Engineer: This site on AlpA, a putative DNA-binding transcriptional regulator from Paraburkholderia, mixes greasy side chains with arginines, lysines and aspartates. How does a minibinder cover the former while satisfying the charges?

Target: MDGYAKALEKRNRTINLDSDERLRIIDVLQVLKVSKSTFFDGIKSGRYPAADGRDGRMPFWRTSTIKPYARNAGGEQ

Starting binder: SPEEFSKKAYEILKEEIKSLKDDEEIKDFIVEAMLKLNGKYFDKLVEEAIKNHPYEVLEIIEDAKKNGDDDMLVLLGDEETLEKAKEAIKNQ

Folding the sequences together gives this model.
């Protein structure tokens, strides 16, 4: 838990979901405000989208893929 | 069911992890496990990685900290995993 929490705190960057960028795992967790376990469960159950591709070994999600799932911030319409 | 799928995948991956050779293969394997397993079984597989490759897991975490590889740290849960790797080495 410590390493995950520390990584999120250190990252502390603004993610603009209207931009066209590739989000890494840590970015996705920050945007969706979920734990690693919740995210993995969601991918397996279909609640969250699978990765769009990889940069080297690491998966990425495009902002457009994640944006529909980031509704808890009240960004409607 | 997603739970049954993860359990079956975990049993296969638990066996495959034993034949990994080096840090790069282990990192690739952990990312693949992430894509296949739910959170519960992913955590169990990280425990198996520690059991089978404690020196390599320790090195991966230390290098990730050094290089600012936040994604790998998120996957391995760096401090708890680091302590478990040290304990596994101590018990060898």
């Amino acid at each position: 838990m410590d390493g995950y929490a520390k990584a999120l705190e250190k990252r502390n960057r603004t993610i603009n979901l209207d931009s066209d960028e590739r989000l890494r795992i840590i970015d996705v967790l920050q945007v969706l405000k979920v734990s690693k376990s919740t995210f993995f469960d969601g991918i397996k159950s279909g609640r969250y989208p699978a990765a769009d591709g990889r940069d080297g070994r690491m998966p990425f999600w495009r902002t457009s893929t994640i944006k529909p799932y980031a509704r808890n911030a009240g960004g409607e319409q | 069911s997603p739970e049954e799928f993860s359990k079956k995948a975990y049993e296969i991956l638990k066996e495959e992890i034993k034949s990994l050779k080096d840090d790069e293969e282990i990192k690739d394997f952990i990312v693949e496990a992430m894509l296949k397993l739910n959170g519960k079984y992913f955590d169990k597989l990280v425990e198996e990685a520690i059991k089978n490759h404690p020196y390599e897991v320790l090195e991966i975490i230390e290098d990730a900290k050094k290089n600012g590889d936040d994604d790998m740290l998120v996957l391995l849960g760096d401090e708890e995993t680091l302590e478990k790797a040290k304990e596994a080495i101590k018990n060898q």

Analyst: Every structure and binding verdict here comes from computation rather than experiment. Each round mutates the template, the best design so far.

Engineer: Does N38E with D71K enhance binding?

Analyst: No, predicted binding falls sharply, and no reliable complex emerges. In the template, N38 lies against target D41, while D71 pairs with target R24 and hydrogen-bonds to the I25 and I26 backbone. Both mutations plausibly bring like charges together.

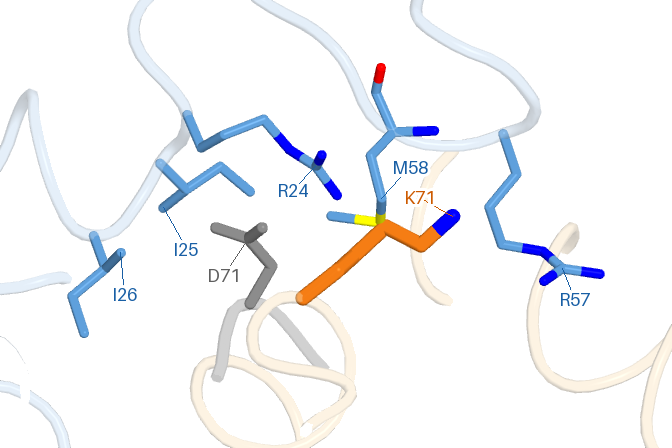
D71K overlaid on the earlier pose near target R24, I25 and I26, with old side chains gray, new ones orange and target residues blue. Each close-up shows one of several predicted models, with close polar atoms joined by dashes; the discussion ignores those that don't recur across predictions.

Engineer: Does K36Y with D71V bind more tightly or more loosely?

Analyst: Far more loosely, by prediction, with no trustworthy placement. Binder K36 only grazes target K44, so I suspect the valine, which cannot make D71's polar bonds.

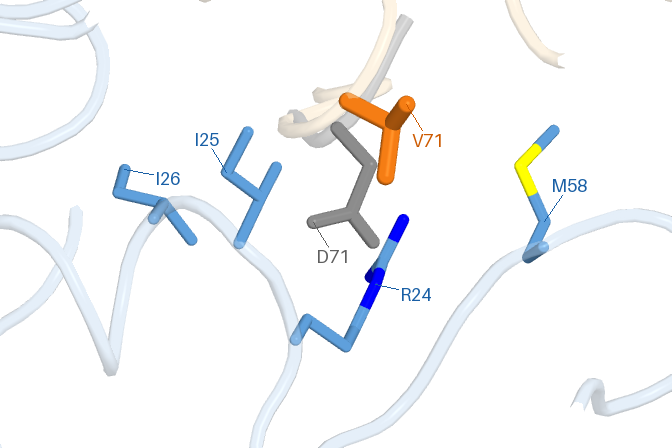
D71V with target R24, I25, I26 and M58.

Engineer: Is F42Y with L75S tolerated?

Analyst: No, much predicted affinity is lost, and the pose is uncertain. Binder F42 rests on target F40, and L75 makes a backbone hydrogen bond with target K36. Both mutations add polarity, perhaps disturbing packing.

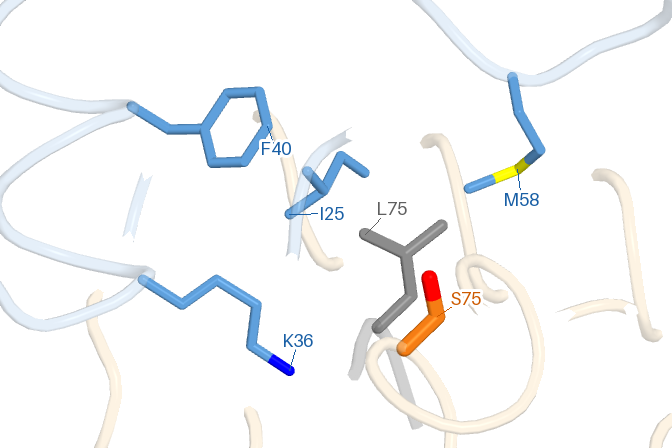
L75S with target I25, K36 and F40.

Engineer: Does K65R with D70L give better affinity?

Analyst: Yes, far better predicted affinity, making this the template. On binder helix 5, leucine gives up D70's salt bridge to target R11 but lies against A7, K10, R11 and I26. Broader packing may explain the gain. R65 approaches the like-charged target K6, where K65 had no stable contact, but their contributions cannot be separated.

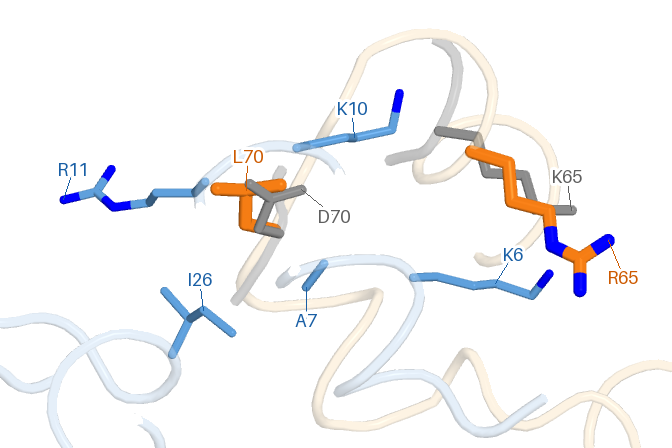
D70L and K65R with target K6, A7, K10, R11 and I26.

Engineer: Is L70E with L73M worth synthesizing?

Analyst: Likely so: modelled binding improves, and it becomes the template. Glutamate restores the bridge to target R11 and still touches I26, perhaps combining aspartate's charge with greater reach. Binder residue 73 shifts from target A7 and K10 to G3 and K6. Either mutation could be responsible.

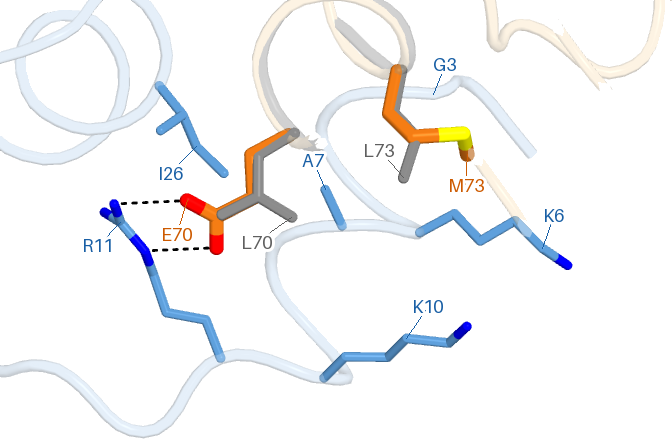
L70E and L73M with target G3, K6, R11 and I26.

Engineer: Does K36A with D78E strengthen binding?

Analyst: No, it is predicted to weaken it greatly. Binder K36 now has a backbone hydrogen bond with target K44, which alanine hardly reaches. Loop residue D78 bonds to the target's G3 backbone, whereas the longer glutamate finds no lasting partner.

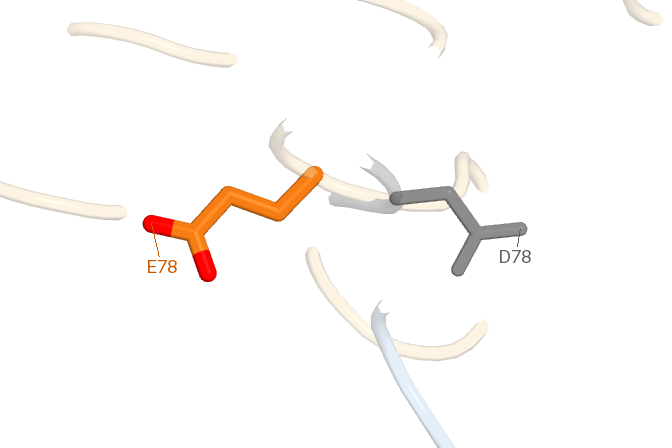
D78E, with the old binder overlaid on the new pose and no target residue close enough to draw.

Engineer: Is V31I with E70K tighter or looser?

Analyst: Much looser in the model. On binder helix 2, isoleucine keeps V31's contact with target M58 but loses R57. Lysine forfeits the bridge to target R11 and sits beside K10, probably meeting repulsion.

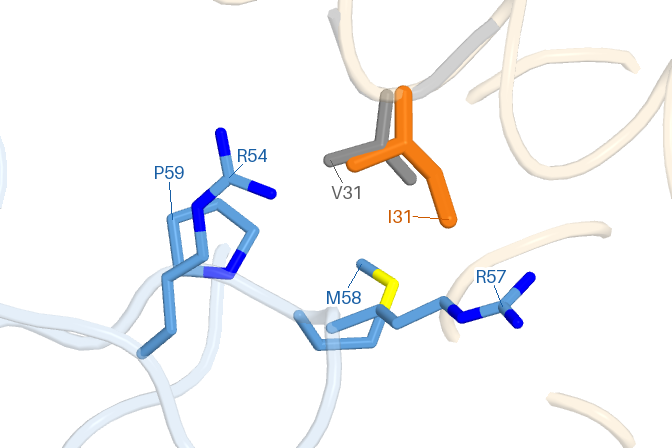
V31I with target R54, R57, M58 and P59.

Engineer: Can the binder tolerate K36H with V74L?

Analyst: No, computed affinity drops steeply. Histidine keeps the bond to target K44. Leucine retains V74's contacts with target Y4, I25 and I26 and adds packing on L29 and K36. However, binder L35 and D78 lose hydrogen bonds, so the extra bulk may unsettle the fit.

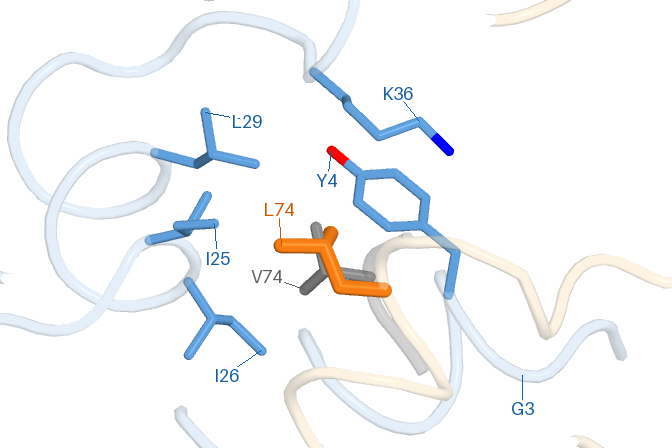
V74L with target Y4, I25, I26, L29 and K36.

Engineer: Does K36E with N38D improve affinity?

Analyst: No, predicted affinity is far poorer. Glutamate preserves the backbone bond with target K44, though binder L35 loses its own. Aspartate replaces a neutral amide beside target D41, a likely source of repulsion.

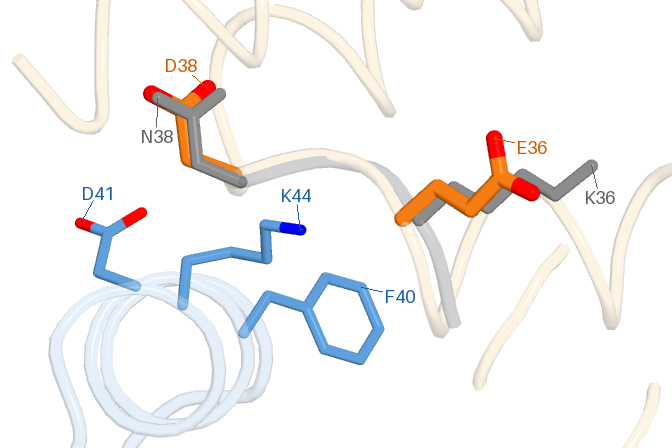
N38D and K36E with target F40, D41 and K44.

Engineer: Is L35V with G77N worth making?

Analyst: No, it is expected to bind much worse. The shorter valine keeps L35's backbone bond with target K44 but misses P59. Asparagine, like the glycine, only brushes the target's N-terminus, while binder M73 loses target G3.

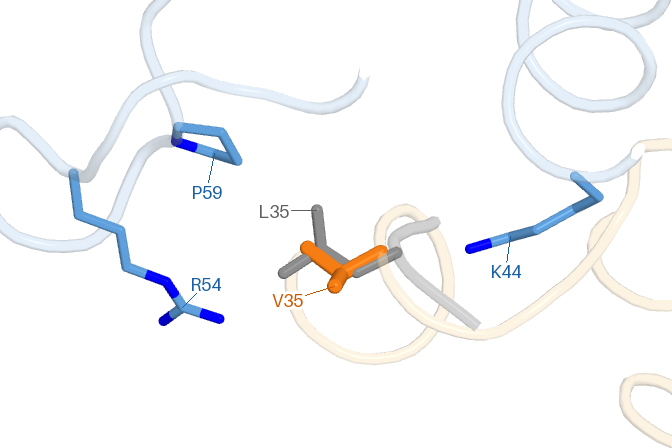
L35V with target K44, R54 and P59.

Engineer: Does K27D with E32D enhance binding?

Analyst: No, modelled binding declines heavily. Binder D27 replaces a like-charge contact with a salt bridge to target R57, and D32 keeps the bridge to R54. But binder E24 and D28 lose their bridges to R57, so the new acid may merely displace existing partners.

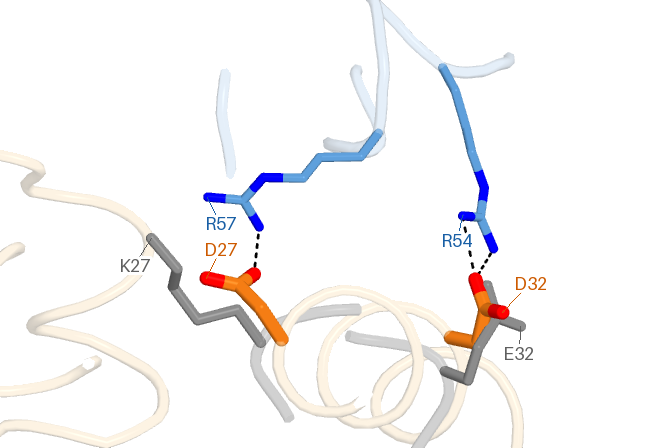
K27D and E32D with target R54 and R57.

Engineer: Does K27Y with N38R tighten or loosen binding?

Analyst: It loosens predicted binding greatly. Tyrosine lies against target R57 and M58, and arginine gains a salt bridge to D41. Yet binder V31 loses target R57, and F42 loses target K36 and F40. That packing may matter more than the new bridge.

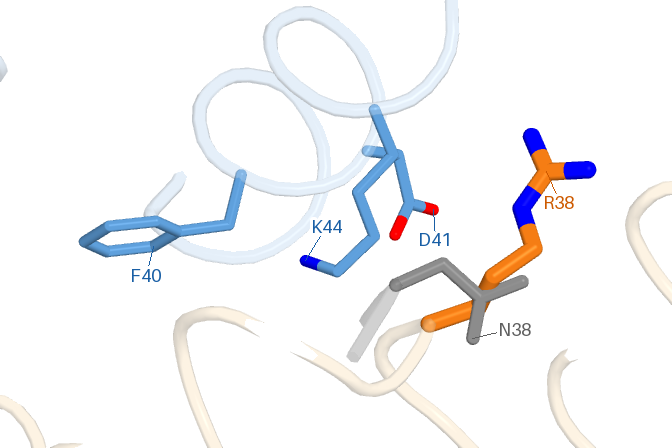
N38R with target F40, D41 and K44.

Engineer: Is affinity preserved with L35V and D71S?

Analyst: No, the predicted loss is large, and the binder docks differently. Residue 35 moves from target K44 and P59 to Y4, I25 and K36. Residue 71 leaves target R24 and M58 for F40, I43 and K44, suggesting the aspartate helps set the orientation.

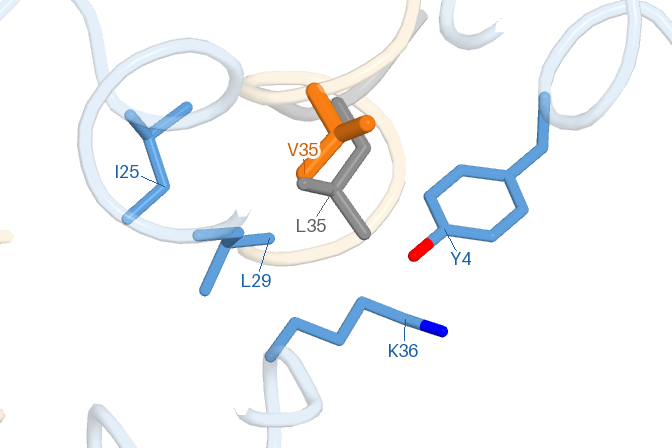
L35V near target Y4, I25, L29 and K36, with the old binder overlaid on the new pose.

Engineer: Does S6Y with D71W offer better affinity?

Analyst: No, far poorer by prediction, with no dependable pose. Binder S6 scarcely meets target K44. Tryptophan removes the charge that pairs with target R24 and may crowd M58.

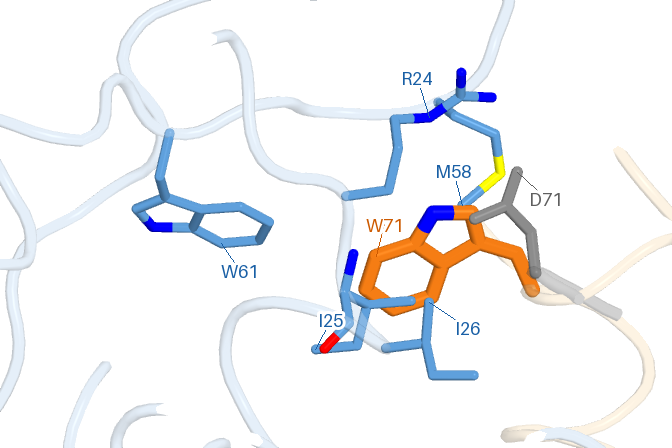
D71W overlaid on the earlier pose near target R24, I25, M58 and W61.

Engineer: Does M34K with D78N merit synthesis?

Analyst: No, computed binding is much weaker and the complex uncertain. Asparagine removes the like-charge pairing with target D2, but lysine puts a charge where binder M34 nestles against target I25, F40 and P59. Burying it is probably costly.

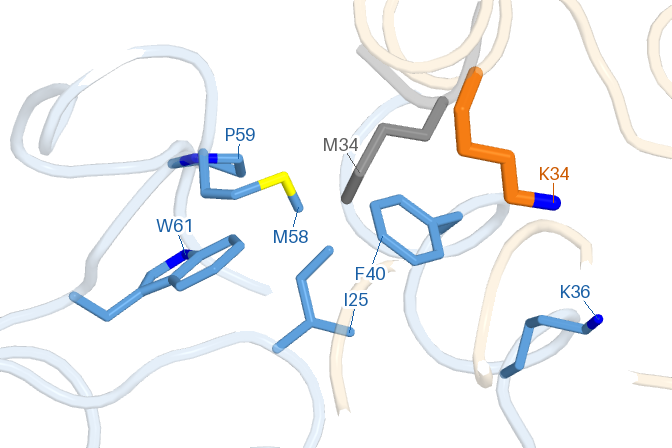
M34K with target I25, F40 and P59.

Engineer: Does L35D with M73N help binding?

Analyst: No, predicted binding suffers badly. Aspartate keeps the backbone bond with target K44 but loses P59. Asparagine gains a backbone bond with target Y4 but loses K6. Binder M34 also slips off target I25, suggesting looser nonpolar packing.

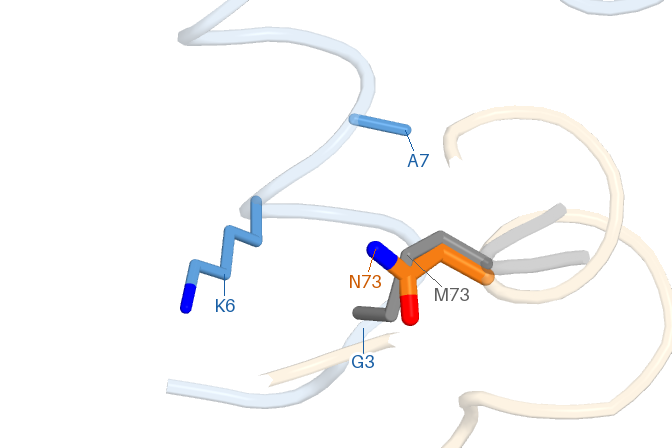
M73N with target G3, K6 and A7.

Engineer: Which design is best overall, and what does this target want?

Analyst: The round five template, carrying K65R, D70E and L73M. It has a confidently modelled interface and far better predicted binding than the start.

Final binder: SPEEFSKKAYEILKEEIKSLKDDEEIKDFIVEAMLKLNGKYFDKLVEEAIKNHPYEVLEIIEDARKNGDEDMMVLLGDEETLEKAKEAIKNQ

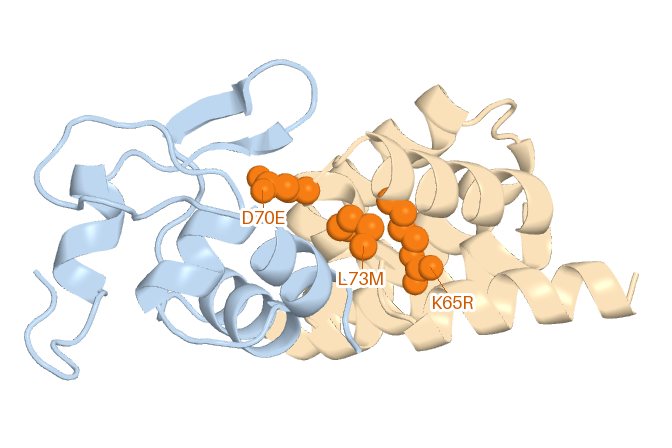
The final complex, with the target pale blue, the binder pale orange and side chains that differ from the start as orange spheres.

Analyst: The mutations come in pairs, so individual preferences are inferences. The predictions favor nonpolar binder side chains over the target's greasy patch: V31 on M58, M34 on I25 and F40, L35 on P59, F42 on F40, and V74 on Y4, I25 and I26. Binder M73 extends the cover to target G3 and K6.

Around these, they favor binder acids facing target arginines: E24 and D28 at R57, E32 at R54, E70 at R11, and D71 at R24. Leucine also serves at binder 70, whereas every variant replacing D71 loses or changes the pose. They favor keeping binder K36, a neutral N38 and the short D78. They disfavor charge at binder 34 or 35, lysine at 70, extra bulk at 74, and new salt bridges that cost existing contacts.